Substitutions in a minibinder against a DUF2357 domain-containing protein

The target is a DUF2357 domain-containing protein from Coriobacteriia.

Target sequence: MAVRHACATAADEADGFRGSWREAYVELARFVGGRGDIRIDEMGLSVPGALRGEFYGLVERVQERLAREVLGARLELARETAKRAAAMRGRLVEMSGLRAYRVAPTLERFLKDAEATLAKPAFALVLDALQRGEEPDGLEERARLELVPFCASMRRNAYEAWVYFGVVAALGPRRFWAAASVDAEDVRAMETDEVGAGFQVASPERRIPEAAFETADGRVFALKMEAARELDYYGVKIERRRDTSAGGNTEGLVAHRVLLLYRLGSVEELGVVVDRQKRWQVPNDLMVEVLEPADLSRPAHTSSFVARINAARSQRPVQAVTFDEEGAFPDGMLDDPTVAPVERRVVGFDENRLSRIAALLGE

Starting binder sequence: DDDDEDDDDDFKGRRRRQMRKLFRLFLNFRDLSDEDKSKLEDFDESADSNDGDVLDIFDEFLDLLQDILRS

Folding the sequences together gives this model.
Amino acid sequence: MAVRHACATAADEADGFRGSWREAYVELARFVGGRGDIRIDEMGLSVPGALRGEFYGLVERVQERLAREVLGARLELARETAKRAAAMRGRLVEMSGLRAYRVAPTLERFLKDAEATLAKPAFALVLDALQRGEEPDGLEERARLELVPFCASMRRNAYEAWVYFGVVAALGPRRFWAAASVDAEDVRAMETDEVGAGFQVASPERRIPEAAFETADGRVFALKMEAARELDYYGVKIERRRDTSAGGNTEGLVAHRVLLLYRLGSVEELGVVVDRQKRWQVPNDLMVEVLEPADLSRPAHTSSFVARINAARSQRPVQAVTFDEEGAFPDGMLDDPTVAPVERRVVGFDENRLSRIAALLGE
Amino acid sequence: DDDDEDDDDDFKGRRRRQMRKLFRLFLNFRDLSDEDKSKLEDFDESADSNDGDVLDIFDEFLDLLQDILRS
């Protein structure tokens, strides 16, 4: 009955418009264009309060469908990775008597609802497209450029969490302590039922272990996650600067976490390790770092990795965890005597392989 | 030269530009309540002093904007 006049939209329908997100976008554009009291342009946004819910519902529909189409199969892997990381964290929390183990806010949301988190940046893209009057093909191209690398980054962060929580869980922690400053010169281990309060209070000295834990068999370890920036203090950043030709393309790249574990004689030694780390790099007992195929194939990433592992001075071969067999270290790198010892571990989602990494620390 | 910061700055710069563009779009939102306007301004002041991860700041900002439209 009501052919409402959608001249630009009619042209899209004649072209065999295929994506469900494209139908949603056409509907959104018609809603906005068909109402004189709605405005989105270079001058700003105006949506009457009575229409906000419908406007948002239409934007949200485009946002979700666009992200789903653009991400495709990547979304399924991202959801699986988030689910496994959340489950591994849950096991770590339960075995240790913690109430919570927190991670960064965006990763928290990703672990809870990967699809919603990945679709959220599309909200900004849809509003921008409406403001500019952008054609669907242009919006799709921008969504691919923004969402695909974001998905890869969030999946990597979740996989790192699964690996690092899994290695720690394999050690059987029963009790945790946070590293806490009692005053400017005194850092003590304070028993805690929540890890992350100290982690989230950013230490200006990022090389400092953030927590310690005791295993069921009485061993004590200090741990540091997110150590990549700490290693910059020991020259990793300086060496990357000297190799300026390698720093051009960082698409999809975000700061990577590494896991550092330090065997302690007792929890009280946490302060000693912290004090020494303020002055120089303390060798760790085990370093674990997740690498992806791009990290193995791109010279800038390989050079950065070598600088990190050389600066860390791990007492054991560095455990370079990869999801599968894809990619290879450059020829000769693992035999180069100027490169710290490295062992590649193809882990996927095999928890037994995380247990084998943890077993390197012995008993 | 700022080679390490170039890598992070290009990505961070892109997210910050997106936030500024959206901030201006919503600040010019004529039907915006005084309460929602205050939330935007408080967030902008907080974000200027926040040295946290750009991804986390951007994600939180988008939540705020979506909440405004949901209300």

Every structure and binding outcome here is a computed prediction, with nothing measured.

The starting binder is the first template, the design to beat. With arginine in place of its Phe29, does the variant hold onto the target as well as before? Yes, just about as well, by prediction. In a binder loop, Phe29 rests against the target's Leu45, Ser46, Val47 and Arg52, whereas arginine only grazes the first two. The binder repositions, bringing its Phe11 to target Leu253 and its Leu25 to target Gln131, which may offset the loss. The template stays.

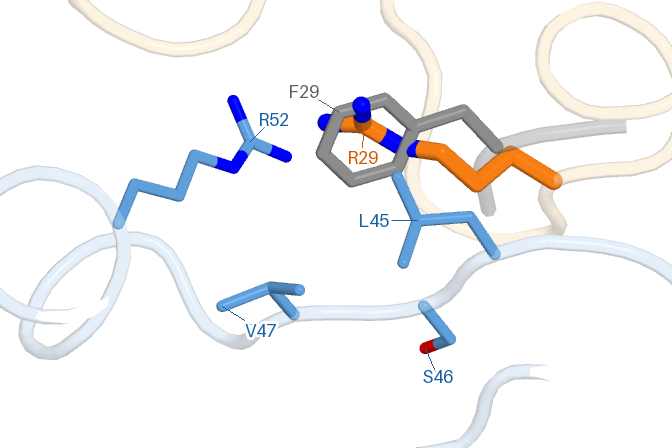
Arginine in place of binder Phe29 near target Leu45, Ser46, Val47 and Arg52, with the old side chain gray, the new one orange and target residues blue. Dashes in these pictures mark polar contacts in a single prediction; the text counts only contacts that most of the models share.

Claim: the variant with tyrosine in place of Asp4 and phenylalanine in place of Asn28 is a better binder than the template. Agree or disagree? Disagree; it is predicted to bind worse. Loop residue Asp4 only brushes target Arg241, while tyrosine meets target Ala300 as the binder shifts. In the binder's first helix, Phe28 skims target Met43, Gly44 and Leu45 much as asparagine does. These contacts do not explain the decline, and neither substitution is kept.

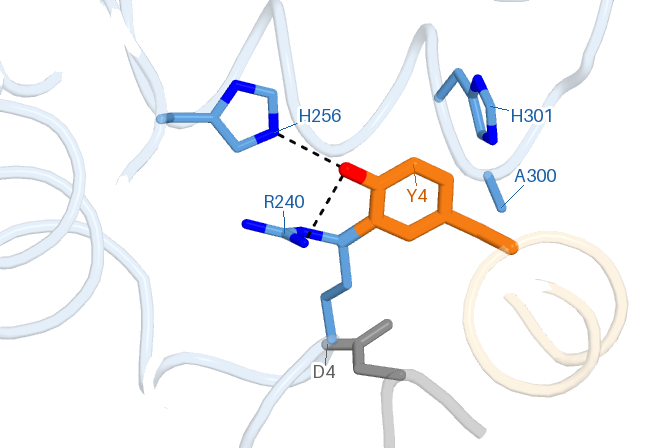
Tyrosine in place of binder Asp4 with target Arg240, His256, Ala300 and His301, the old binder overlaid on the new pose.

How does the variant with glutamate in place of Asp3 and aspartate in place of Lys12 stack up against the template on binding? Ahead of it, in the prediction. Asp3, in the opening loop, forms a salt bridge with target Arg241 that glutamate gives up. Position 12, in the first helix, has no lasting hold on the target either way. The binder settles differently and carries more negative charge, but the contacts offer no reason for the gain. Both substitutions enter the template.

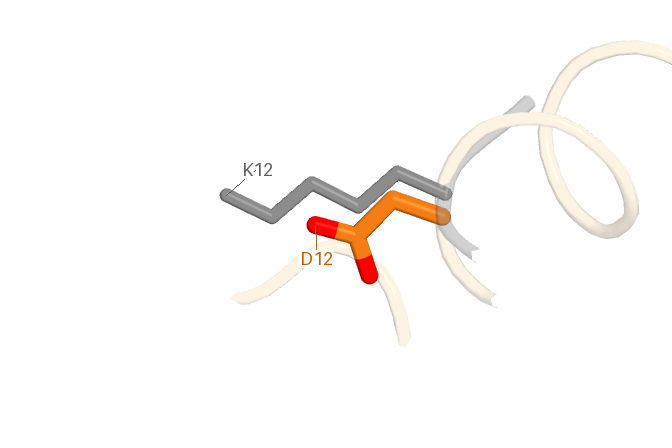
Aspartate in place of binder Lys12, with no target residue near enough to draw.

What is your best estimate: does isoleucine in place of Arg16, with glutamate in place of Gln66, strengthen, weaken or preserve binding? It weakens it, by the computed estimate. Neither residue at position 16, in the first helix, engages the target consistently. In the binder's third helix, glutamate lies against target Tyr56 and Phe123 just as Gln66 does. A charge beside these rings may be costly, but this pair cannot separate the two effects. Both are dropped.

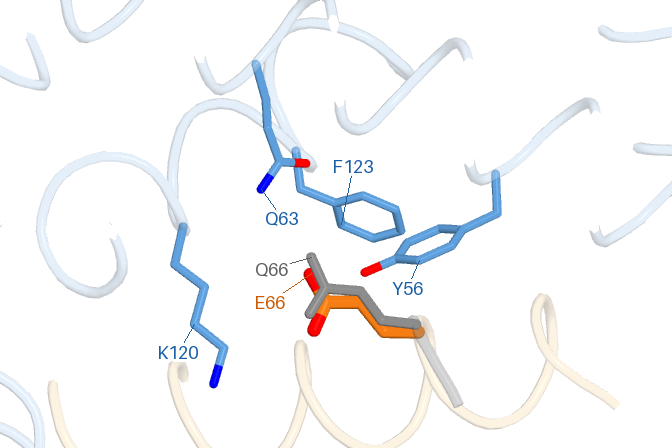
Glutamate in place of binder Gln66, with target Tyr56, Gln63, Lys120 and Phe123.

True or false: tyrosine in place of Leu55, with histidine in place of Asp56, strengthens binding. False; predicted binding gets weaker. In the third helix, Leu55 sits against target Thr106 and Phe150, and tyrosine retains only Phe150. Binder Asp56 hydrogen-bonds to both the backbone and side chain of target Thr106, while histidine keeps just the neighboring contact with target Pro105. Losing Thr106 at both positions plausibly loosens the binder, which shifts. The template is unchanged.

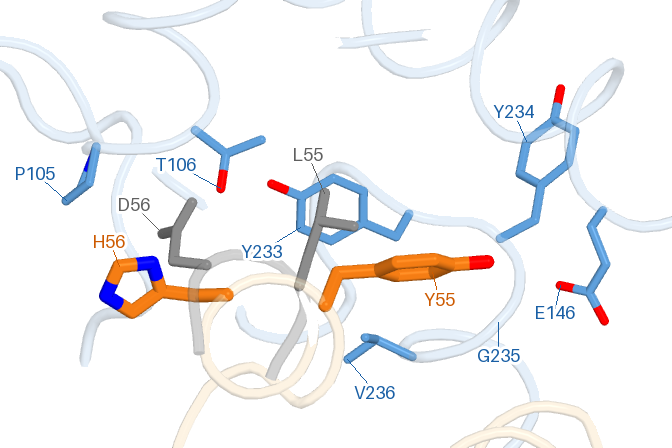
Tyrosine and histidine in place of binder Leu55 and Asp56, with target residues including Pro105, Thr106 and Glu146.

Statement: phenylalanine in place of Asn28, with glutamine in place of Leu69, would impair recognition of the target. True? True, predicted recognition is severely impaired. The variant has no reliable bound arrangement, so only the old contacts can be read. Asn28 hardly meets the target, whereas Leu69, in the third helix, nestles against target Phe55, Tyr56 and Phe123. A polar amide probably suits that aromatic patch poorly, though Phe28 may share the blame. Neither is retained.

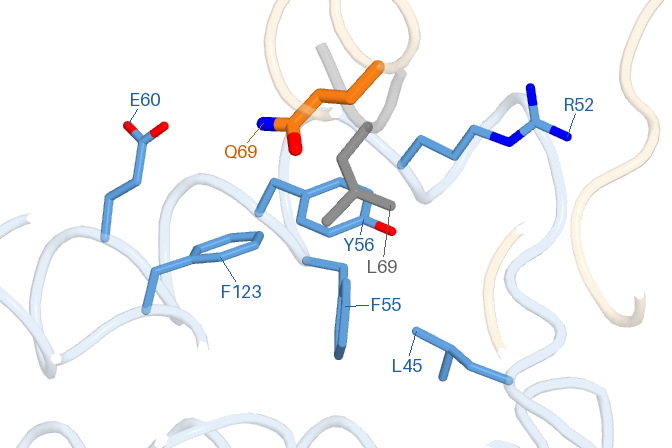
Glutamine in place of binder Leu69, with target residues including Phe55, Tyr56 and Phe123.

With tyrosine in place of Asp53, does the variant hold onto the target as well as before? Yes, and it is predicted to hold even better. In the loop before the third helix, Asp53 makes only glancing contact with target Arg257, while tyrosine reaches target Phe199 and Ala255. The benefit could come from the added contact or from removing a poorly paired charge near target Glu226. Tyr53 joins the template.

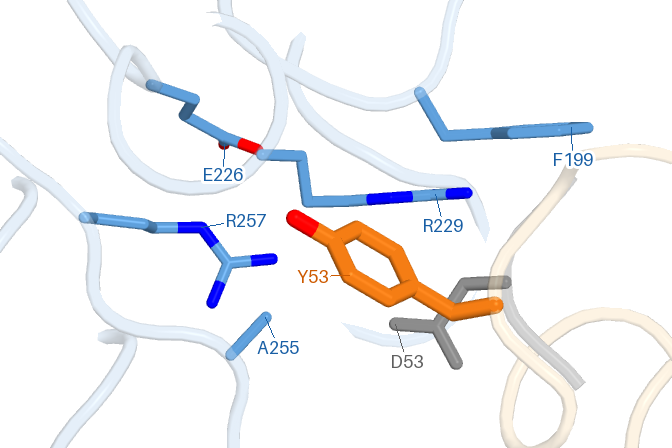
Tyrosine in place of binder Asp53, with target Phe199, Glu226, Arg229, Ala255 and Arg257.

Claim: the variant with only glutamate in place of Gln66 is a better binder than the template. Agree or disagree? Disagree; its predicted binding is worse. Contact with target Tyr56 and Phe123 persists, but the binder moves. Its Phe11 leaves target Leu253, its Asp51 loses a salt bridge with target Arg206, and its Tyr53 trades target Ala255 for Val201. Glutamate is thus unfavorable by itself, perhaps because a charge is harder to shield from water than a neutral amide. Gln66 stays.

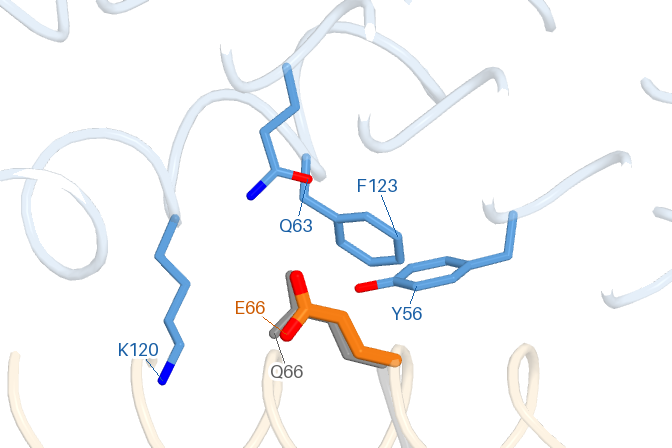
Glutamate in place of binder Gln66, beside target Tyr56, Gln63, Lys120 and Phe123.

How does the variant with tyrosine in place of Asn28 and methionine in place of Leu65 compare with the template on binding? Far behind it, as modelled. Tyrosine makes firmer contact with target Met43 than asparagine does, and methionine, in the third helix, keeps leucine's contact with target Phe123. Elsewhere some contacts form, but binder Arg30 loses its backbone hydrogen bond to target Leu45, and binder Asp51 its salt bridge to target Arg206. A ring at position 28 may disturb the adjoining loop, though it is never tested alone. Both are discarded.

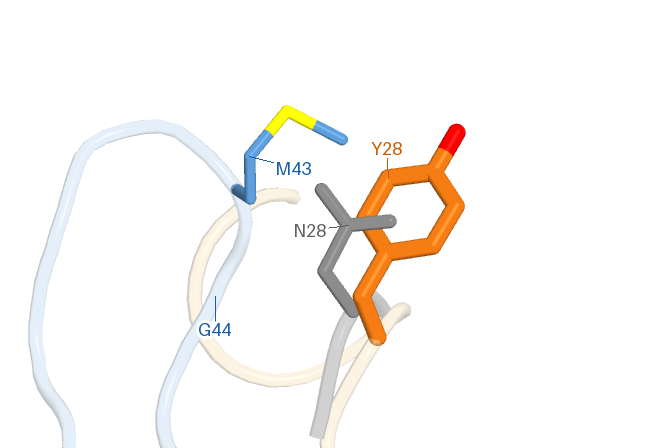
Tyrosine in place of binder Asn28, with target Met43 and Gly44.

Would you estimate that serine in place of Tyr53 strengthens, weakens or preserves binding? It roughly preserves it, by prediction. Serine touches target Val201 instead of Phe199 and Ala255, and binder Asp51 loses its bridge to target Arg206. Since a small neutral residue does about as well as the ring, the earlier gain may owe more to removing aspartate than to adding bulk. The template keeps Tyr53.

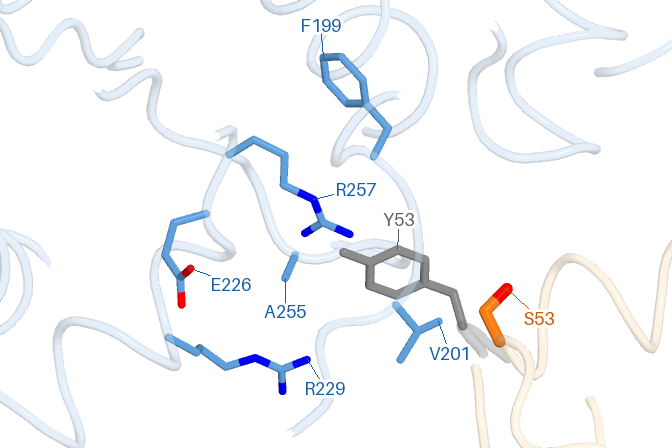
Serine in place of binder Tyr53, with target residues including Phe199, Val201 and Ala255.

True or false: phenylalanine in place of Asp59 strengthens binding. True, predicted binding improves. From the third helix, Asp59 forms salt bridges with target Arg109 and Lys120. Phenylalanine gives these up but still lies against both residues, and also reaches target Thr106, Thr117, Pro121 and Phe150. Binder Gln66 gains a hydrogen bond to target Lys120. Arginine and lysine have long hydrocarbon stems, so covering them and their neighbors with a ring probably repays the lost charge pairs. Phe59 enters the template.

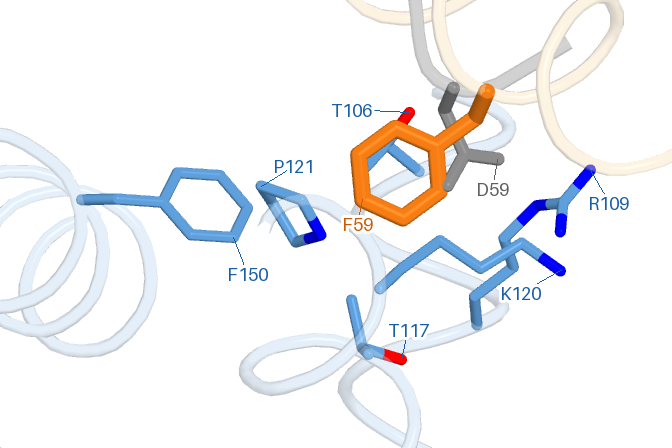
Phenylalanine in place of binder Asp59, with target Thr106, Arg109, Thr117, Lys120, Pro121 and Phe150.

Statement: arginine in place of Glu60, with histidine in place of Leu69, would impair recognition. True? True, and the predicted loss is large. Glu60, in the third helix, only grazes target Arg109, and arginine finds no regular partner. Histidine keeps target Tyr56 but loses leucine's contacts with target Phe55 and Phe123. Binder Gln66 also leaves target Tyr56, and binder Arg70 loses its hydrogen bond to it. This again suggests that position 69 needs a hydrophobic residue, although the charge reversal may contribute. Neither is kept.

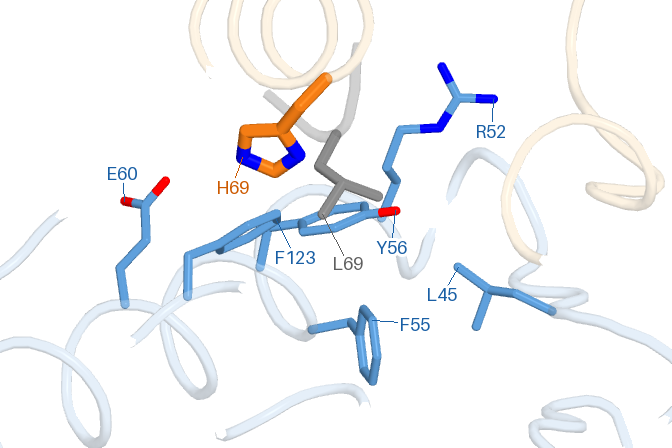
Histidine in place of binder Leu69, with target residues including Phe55, Tyr56 and Phe123.

With methionine in place of Leu25, does the variant hold on as well as before? Yes, about equally well in the prediction. In the first helix, Leu25 covers target Ile40, Gly44 and Leu45. Methionine keeps these, extends to target Leu127 and Gln131, and gains a backbone hydrogen bond with target Leu45. Either hydrophobic chain seems sufficient, and the extra contacts bring no clear advantage. Leu25 stays.

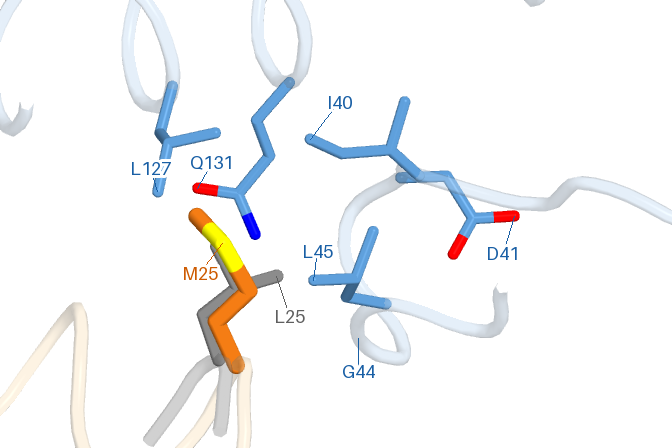
Methionine in place of binder Leu25, with target residues including Ile40, Gly44, Leu45, Leu127 and Gln131.

Claim: the variant with leucine in place of Phe26 is a better binder than the template. Agree or disagree? Disagree; it is predicted to bind far worse. From the first helix, Phe26 spans target Leu45 and Leu127, while leucine scarcely reaches Leu45. The binder shifts, and its Arg30 loses the backbone hydrogen bond to target Leu45. Both residues are hydrophobic, so the ring's size and shape are probably what count. Phe26 remains.

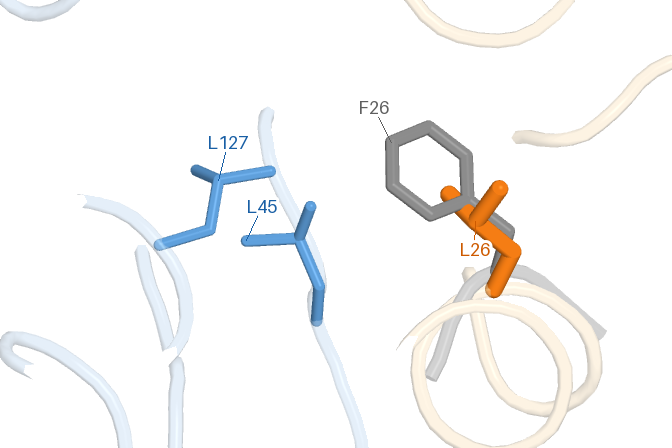
Leucine in place of binder Phe26, with target Leu45 and Leu127.

How does the variant with methionine in place of Arg15 stack up against the template? Roughly level in predicted binding. Arg15, in the first helix, forms a salt bridge with target Glu146, and methionine makes no persistent contact. The bridge apparently adds little, as is common when water competes for both charges. The template keeps Arg15.

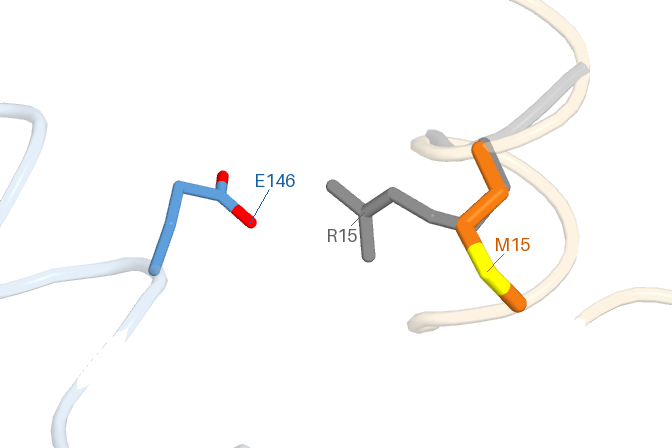
Methionine in place of binder Arg15, with target Glu146.

By your best estimate, does isoleucine in place of Phe58, with asparagine in place of Asp63, strengthen, weaken or preserve binding? It weakens it greatly, by the computed estimate. Both positions lie in the third helix. Phe58 leans on target Pro121, which isoleucine no longer holds. Binder Asp63 forms salt bridges with target Arg109 and Lys120, whereas asparagine offers only a hydrogen bond to Lys120. Binder Phe59 also loses target Arg109. The missing ring, the missing charge or both could be responsible, and neither substitution is adopted.

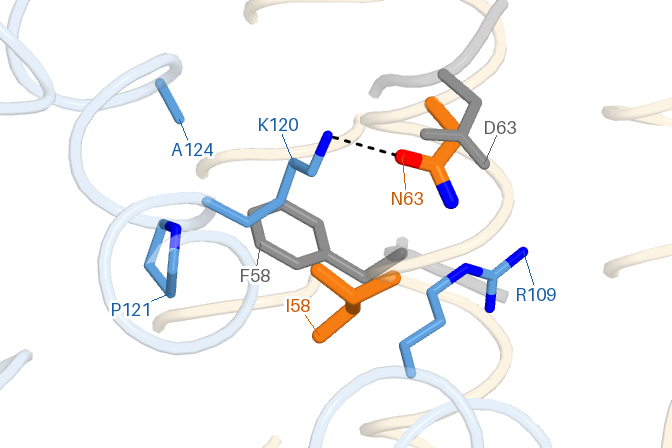
Isoleucine and asparagine in place of binder Phe58 and Asp63, with target Arg109, Lys120, Pro121 and Ala124.

True or false: lysine in place of Leu62 strengthens binding. False; predicted binding is far weaker, and no dependable bound position emerges. Leu62, in the third helix, fits against target Lys120 and Phe123. Lysine would put a positive charge on a hydrophobic spot beside another positive charge, a likely cause of the collapse. Leu62 stays.

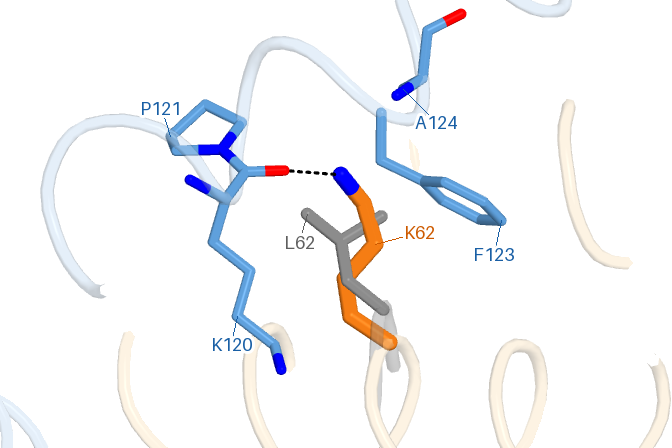
Lysine in place of binder Leu62, with target Lys120, Pro121, Phe123 and Ala124.

The best design overall carries glutamate in place of Asp3, aspartate in place of Lys12, tyrosine in place of Asp53 and phenylalanine in place of Asp59. It is predicted to bind far better than the starting binder, with a confidently modelled interface. In this complex, its Tyr53 rests against target Arg229 and hydrogen-bonds to target Glu230.

Final binder sequence: DDEDEDDDDDFDGRRRRQMRKLFRLFLNFRDLSDEDKSKLEDFDESADSNDGYVLDIFFEFLDLLQDILRS

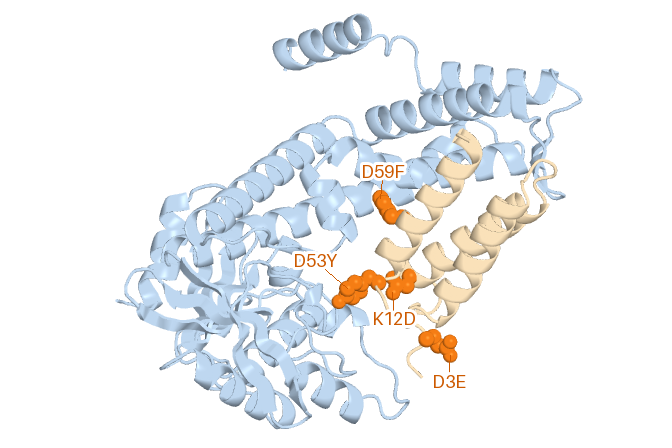
The whole final complex, with the target pale blue, the binder pale orange and side chains that differ from the start as orange spheres.

The predictions favor a binder that grips this target with hydrophobic side chains from two helices. Single substitutions support a large ring at binder position 26, across target Leu45 and Leu127, and another at 59, between target Arg109, Lys120 and Phe150. They also favor leucine at 62 against target Phe123, neutral glutamine at 66 beside target Tyr56, and an uncharged residue at 53. Paired substitutions suggest, less firmly, keeping binder Leu69 on the target's aromatic patch, Leu55 and Asp56 at target Thr106, Phe58 at target Pro121, and Asp63 between target Arg109 and Lys120. Binder position 25 accepts leucine or methionine, and positions 15 and 29 each tolerate the change tried.

The predictions argue against lysine at binder position 62, a negative charge at 53 or 66, and shrinking Phe26 to leucine. More tentatively, they disfavor polar residues at 69 and aromatic rings at 28.